# Antibody replacements against a DUF433 protein

The target is a DUF433 domain-containing protein from Sulfolobaceae.

Target sequence: MEWKFNTSKAKPKPGPACLVDEIEETPKLRELFSRAGIKTGHGSPAHRIVSEVIIKVFKERKLTPREIAEKYSSVPNFQEILLEIVKEASRKGELSEDLINVSTLEELEERLG

Starting antibody Fv, with VH and VL each numbered sequentially: VH: QVQLVQSGAEVKKPGASVKVSCKASGYNFKIYDMHWVRQAPGQGLEWMGYIFPPKGKTKYNEKFRGKATMTSDTSASTAYMELSSLRSDDTAVYYCARDNIFRSALEYWGQGTTVTVSS VL: DIVMTQSPSTLSASVGDRVTITCKASQDIIYGLAWYQQKPGKAPKLLISDTDTLESGVPSRFSGSGSGTEFTLTISSLQPDDFATYFCQQDSDGSTTFGQGTKLEIK

All structures and binding outcomes here are predictions, with no experimental measurements behind them.

## Aromatic contacts and VH CDR1

Problem 1. Does phenylalanine in place of VH Tyr32 leave binding intact?

Solution. Yes, and it improves predicted binding. Both rings rest against target Lys71, so that contact does not explain the gain. Losing the hydroxyl may help neighbours settle: VH Asp33 gains a salt bridge to target Lys56, and VH Ile31 and Ile101 pack more extensively, although VL Thr53 loses a hydrogen bond. Phe32 joins the parent sequence, the running best on which each round builds.

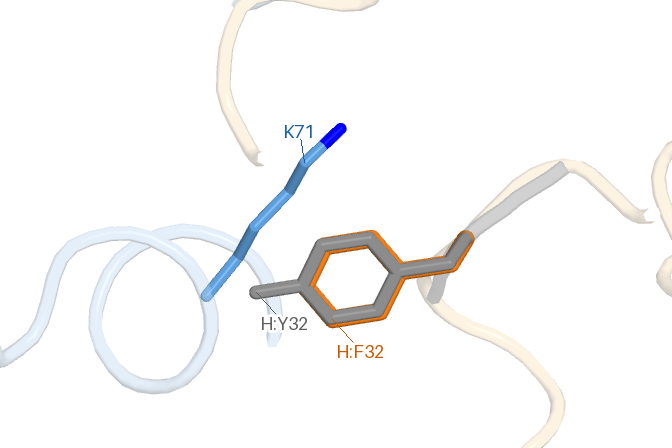
Phenylalanine (orange) in place of VH Tyr32 (gray), with target Lys71 (blue). These views use one predicted model apiece and draw its polar contacts as dashes; the text counts only contacts that most of the models share.

Problem 2. Is tryptophan in place of VH Phe52 likely to hurt the interaction?

Solution. Yes, it is predicted to hurt greatly. This CDR2 phenylalanine lies against target Lys56, Lys62 and Leu63, whereas the variant cannot be placed reliably on the target. The larger ring may not fit, and Phe52 stays.

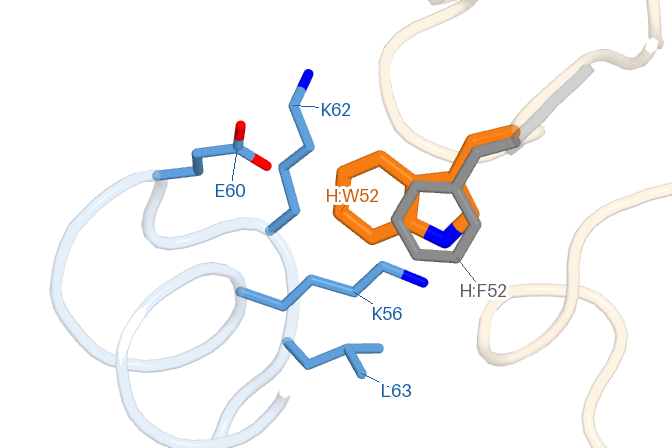
Tryptophan in place of VH Phe52, overlaid on the parent's pose, with target Lys56, Glu60, Lys62 and Leu63.

Problem 3. Suppose isoleucine stands in place of VL Tyr31. Does the antibody become a poorer binder?

Solution. Yes, a poorer one by prediction. The CDR1 tyrosine covers target Gly43, His47 and Arg48, while isoleucine only grazes Gly43 and Arg48. VH Arg103 also loses its backbone hydrogen bond to target Arg48. A flat ring probably suits the planar groups of His47 and Arg48 better than a short branched group does, and Tyr31 is kept.

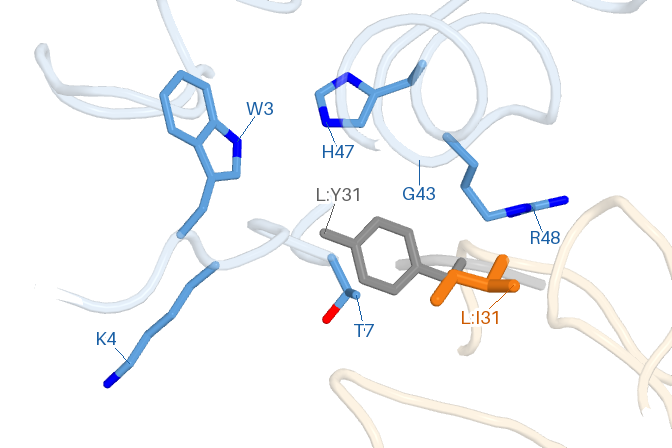
Isoleucine in place of VL Tyr31, with target residues including Gly43, His47 and Arg48.

Problem 4. Does tryptophan in place of VH Ile31 leave binding intact?

Solution. No, it severely impairs modelled binding. Isoleucine nestles among target Leu63, Glu67, Glu70 and Lys71, whose charged members also offer carbon stems for packing. Tryptophan yields no trustworthy binding arrangement, perhaps because its fused rings are too wide. The parent sequence stands.

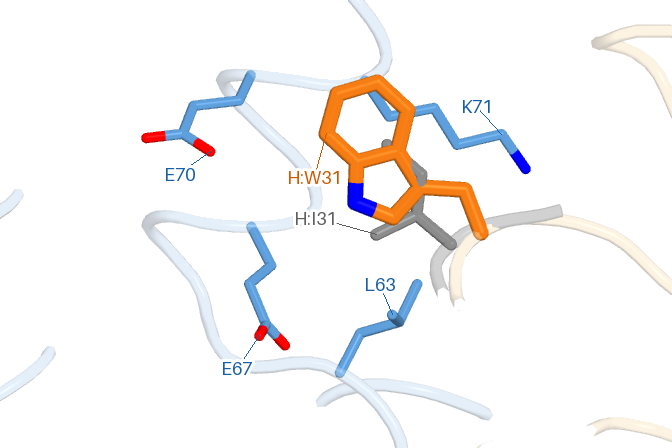
Tryptophan in place of VH Ile31, with target Leu63, Glu67, Glu70 and Lys71.

## The target's Glu60–Lys71 stretch and Arg48

Problem 5. Is aspartate in place of VH Lys57 likely to hurt the interaction?

Solution. No, it is expected to help. The CDR2 lysine pairs with target Glu60 but also presses against the like-charged target Lys62. Aspartate gives up the Glu60 pairing, keeps touching Lys62 and forms a salt bridge with it. Turning repulsion into attraction probably outweighs the loss, and Asp57 is carried forward.

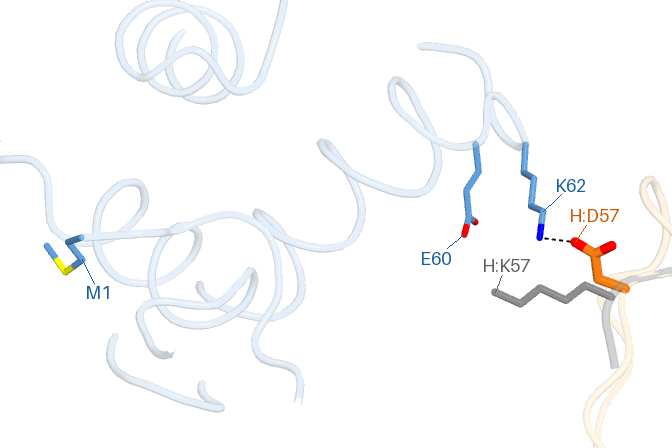
Aspartate in place of VH Lys57, with target Met1, Glu60 and Lys62.

Problem 6. Suppose threonine stands in place of VH Ile31. Is the result a poorer binder?

Solution. Yes, it is computed to be poorer. Threonine touches target Lys71 and makes a backbone hydrogen bond to it, but drops isoleucine's contacts with target Leu63, Glu67 and Glu70. A new salt bridge from VH Lys30 to target Glu67 does not rescue it. The smaller, more polar side chain seems to supply too little nonpolar surface, so Ile31 stays.

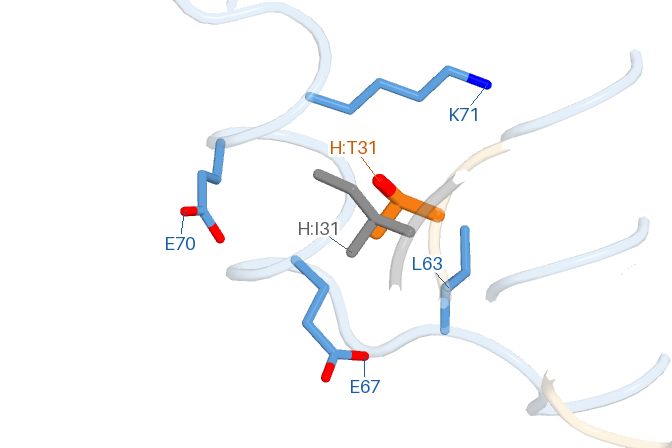
Threonine in place of VH Ile31, with target Leu63, Glu67, Glu70 and Lys71.

Problem 7. Does threonine in place of VH Ser104 leave binding intact?

Solution. No, it impairs predicted binding. Either CDR3 residue sits against target Arg48, and no contact is lost, so the contacts leave this result unexplained. The added methyl might crowd the loop. Ser104 is retained.

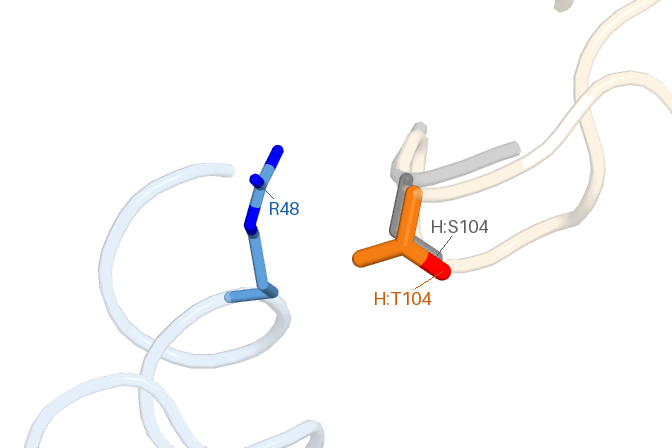
Threonine in place of VH Ser104, with target Arg48.

Problem 8. Is glycine in place of VH Asn28 likely to hurt the interaction?

Solution. Yes, the prediction is that it hurts. Asparagine leans on target Glu70 and hydrogen-bonds to it, while glycine hardly reaches it. VL Tyr31 also loses contact with target His47. Removing the amide probably costs a useful polar anchor, and Asn28 remains.

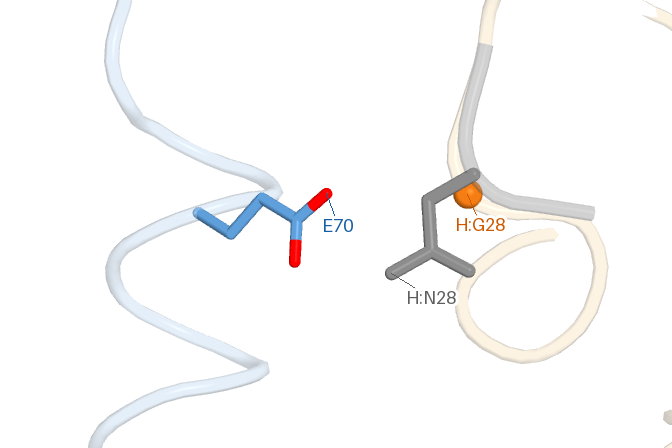
Glycine in place of VH Asn28, with target Glu70.

Problem 9. Suppose tyrosine stands in place of VH Ile31. Does the antibody become a poorer binder?

Solution. No, it is predicted to be about as good as before. Tyrosine preserves the packing against target Leu63, Glu67, Glu70 and Lys71, adding a hydrogen bond to Glu70 and a backbone one to Lys71. However, VH Asn28 lets go of target Glu70, and VH Asp33 of target Lys56. Gains and losses may cancel, and the parent sequence keeps isoleucine.

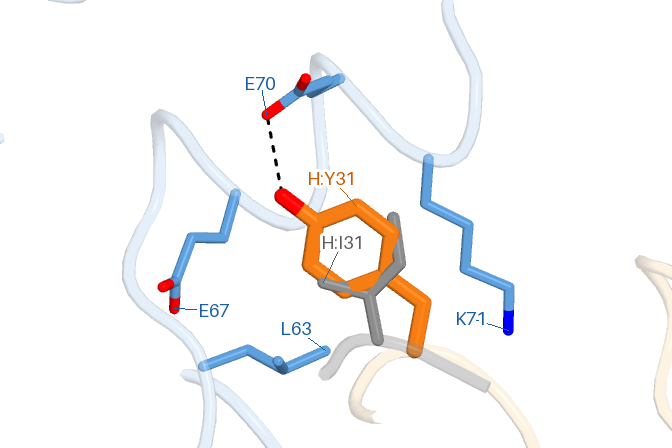
Tyrosine in place of VH Ile31, with target Leu63, Glu67, Glu70 and Lys71.

Problem 10. Does histidine in place of VH Ile31 leave binding intact?

Solution. No, computed binding falls sharply. Histidine retains target Glu70 and Lys71, with a backbone hydrogen bond to the latter, but misses Leu63 and Glu67. VH Asn28 loses target Glu70, and VL Asp50 loses its salt bridge to target Lys39. Ile31 stays. Together, the rounds at this position suggest that fitting against target Leu63 and Glu67 matters more than the backbone bond, which threonine, tyrosine and histidine all make.

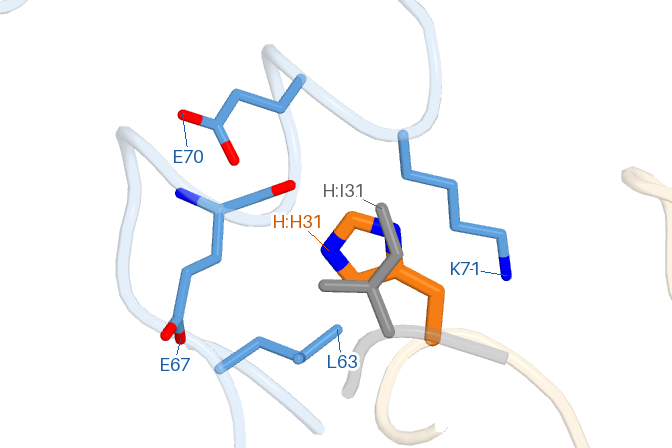
Histidine in place of VH Ile31, with target Leu63, Glu67, Glu70 and Lys71.

## VH CDR3 and CDR2 along the target's Glu67–Tyr72 helix

Problem 11. Is phenylalanine in place of VH Ile101 likely to hurt the interaction?

Solution. Yes, the predicted damage is large. This CDR3 isoleucine holds target Lys71 and Tyr72 through both packing and backbone hydrogen bonds. With phenylalanine, no dependable model of the complex emerges. A rigid ring may be too bulky where the backbone approaches so closely, and the replacement is dropped.

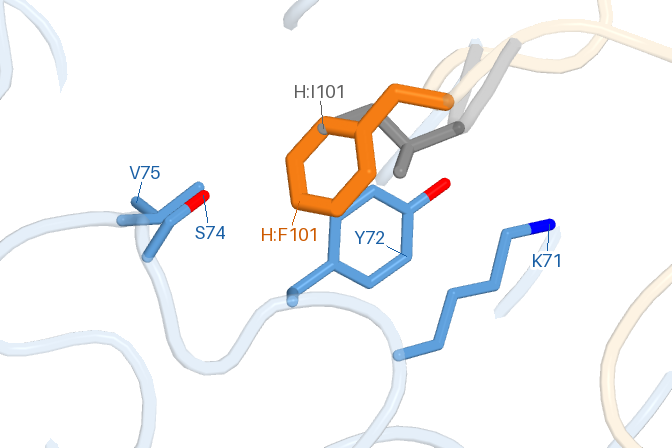
Phenylalanine in place of VH Ile101, with target Lys71, Tyr72, Ser74 and Val75.

Problem 12. Suppose leucine stands in place of VH Ile101. Is the result a poorer binder?

Solution. Yes, a poorer one as modelled. Leucine still meets target Lys71 and Tyr72 but loses the backbone hydrogen bond to Lys71, while VL Asp50 loses one to target Lys39. Since the two side chains are isomers, the position of the branch probably matters here. Ile101 is kept.

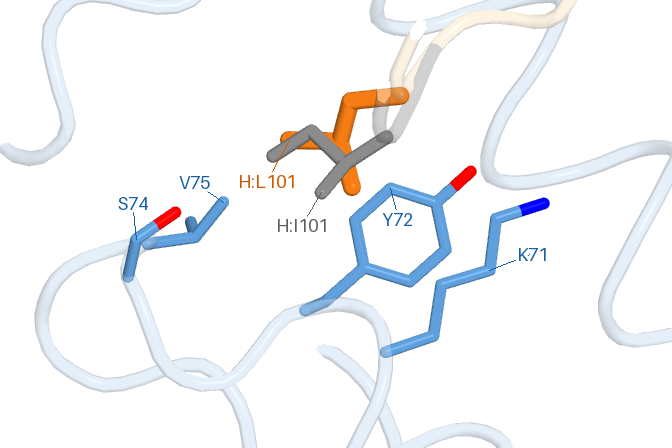
Leucine in place of VH Ile101, with target Lys71, Tyr72, Ser74 and Val75.

Problem 13. Does lysine in place of VH Pro54 leave binding intact?

Solution. Yes, and predicted binding improves. The CDR2 proline has no lasting contact with the target. Lysine lies along target Glu67, forms a salt bridge with it and hydrogen-bonds to the backbone of target Lys62. VH Lys30 also pairs with Glu67. These gains apparently outweigh some lost packing by VH Ile31 and Asp57 and the loss of VH Asp33's salt bridge. Lys54 enters the parent sequence.

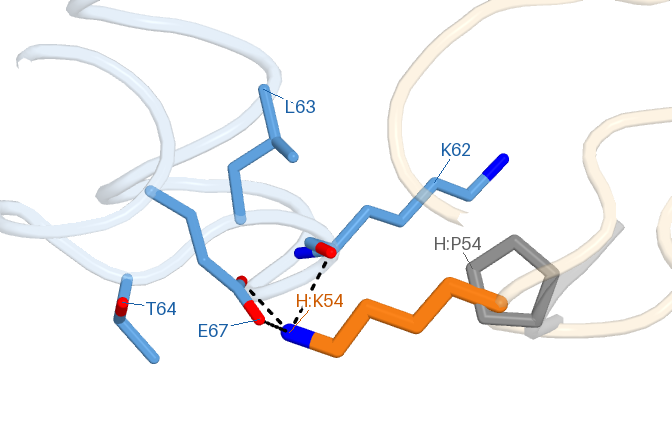
Lysine in place of VH Pro54, with target Lys62, Leu63, Thr64 and Glu67.

## The target's Lys39–Glu52 stretch

Problem 14. Is leucine in place of VL Ile30 likely to hurt the interaction?

Solution. No, the modelled interaction stays about the same. Isoleucine rests on target His42, whereas leucine only brushes His42 and Gly43. This loop contact seems to contribute little, and Ile30 stays.

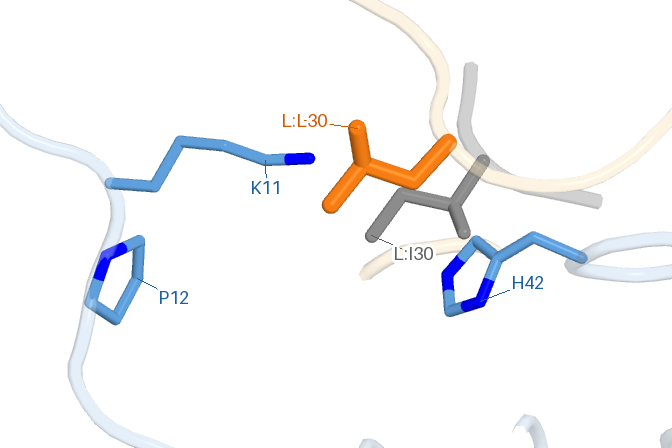
Leucine in place of VL Ile30, with target Lys11, Pro12 and His42.

Problem 15. Suppose lysine stands in place of VH Arg103. Does the antibody become a poorer binder?

Solution. No, it is expected to be about as good. Arginine hydrogen-bonds with target Arg48 and forms a salt bridge with target Glu52, while lysine holds no steady contact. VH Ile101 also shifts its packing from target Lys71 and Tyr72 to Arg48. The contacts do not readily explain the tie, though relief of arginine's repulsion with target Lys56 and Lys71 might compensate. Arg103 remains.

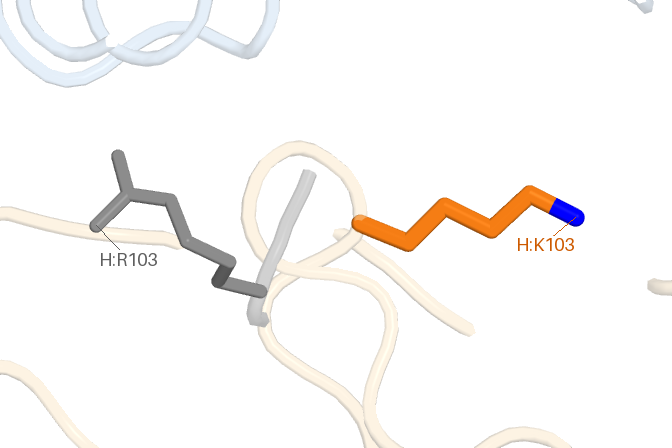
Lysine in place of VH Arg103, with the parent overlaid on the new pose and no target residue near enough to draw.

Problem 16. Does tyrosine in place of VL Asp50 leave binding intact?

Solution. Yes, predicted binding is essentially untouched. The CDR2 aspartate forms a salt bridge with target Lys39 and touches target Pro45. Tyrosine instead spreads across target Lys39, Gly43, Ser44 and Pro45, and VL Thr53 gains a hydrogen bond to Lys39. Broader packing seems to offset the lost charge pair. The parent sequence keeps Asp50.

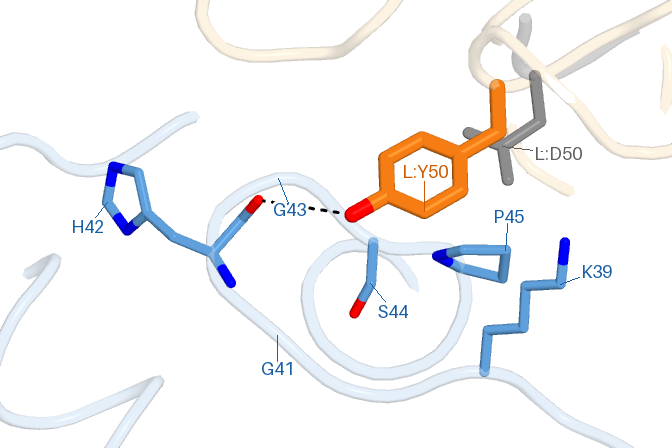
Tyrosine in place of VL Asp50, with target residues including Lys39, Gly43, Ser44 and Pro45.

## The whole interface

The best design carries phenylalanine in place of VH Tyr32, lysine in place of VH Pro54 and aspartate in place of VH Lys57. It is predicted to bind far better than the starting antibody, through a confidently modelled interface.

Its sequence: VH: QVQLVQSGAEVKKPGASVKVSCKASGYNFKIFDMHWVRQAPGQGLEWMGYIFPKKGDTKYNEKFRGKATMTSDTSASTAYMELSSLRSDDTAVYYCARDNIFRSALEYWGQGTTVTVSS VL: DIVMTQSPSTLSASVGDRVTITCKASQDIIYGLAWYQQKPGKAPKLLISDTDTLESGVPSRFSGSGSGTEFTLTISSLQPDDFATYFCQQDSDGSTTFGQGTKLEIK

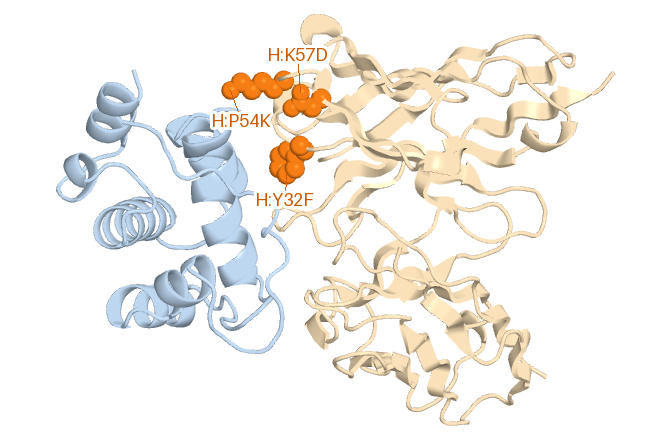
The final complex, with the target pale blue, the antibody pale orange and side chains that differ from the start as orange spheres.

The predictions favor charges matched to their immediate neighbours: a lysine at VH 54 for target Glu67, and an aspartate at VH 57 for target Lys62. They also favor an amide at VH 28 to hydrogen-bond with target Glu70.

For packing, they favor isoleucine at VH 101 against target Lys71 and Tyr72, and isoleucine or tyrosine at VH 31, reaching target Leu63 and Glu67. Single aromatic rings are preferred at VH 32 and VH 52 (phenylalanine) and at VL 31 (tyrosine), as is a small serine at VH 104. VH Phe102 sits among target Ile38, Pro45, Ile49 and Tyr72, and VL Asp52 and Asp91 pair with target Lys39 and Arg48 respectively, but no round tests their importance. VL 30, VL 50 and VH 103 each tolerate the one alternative tried.

The predictions weigh most heavily against tryptophan at VH 31 or VH 52, histidine at VH 31 and phenylalanine at VH 101. They also disfavor smaller side chains that give up contact at VH 28, VH 31 or VL 31, and even the conservative replacements of leucine at VH 101 and threonine at VH 104.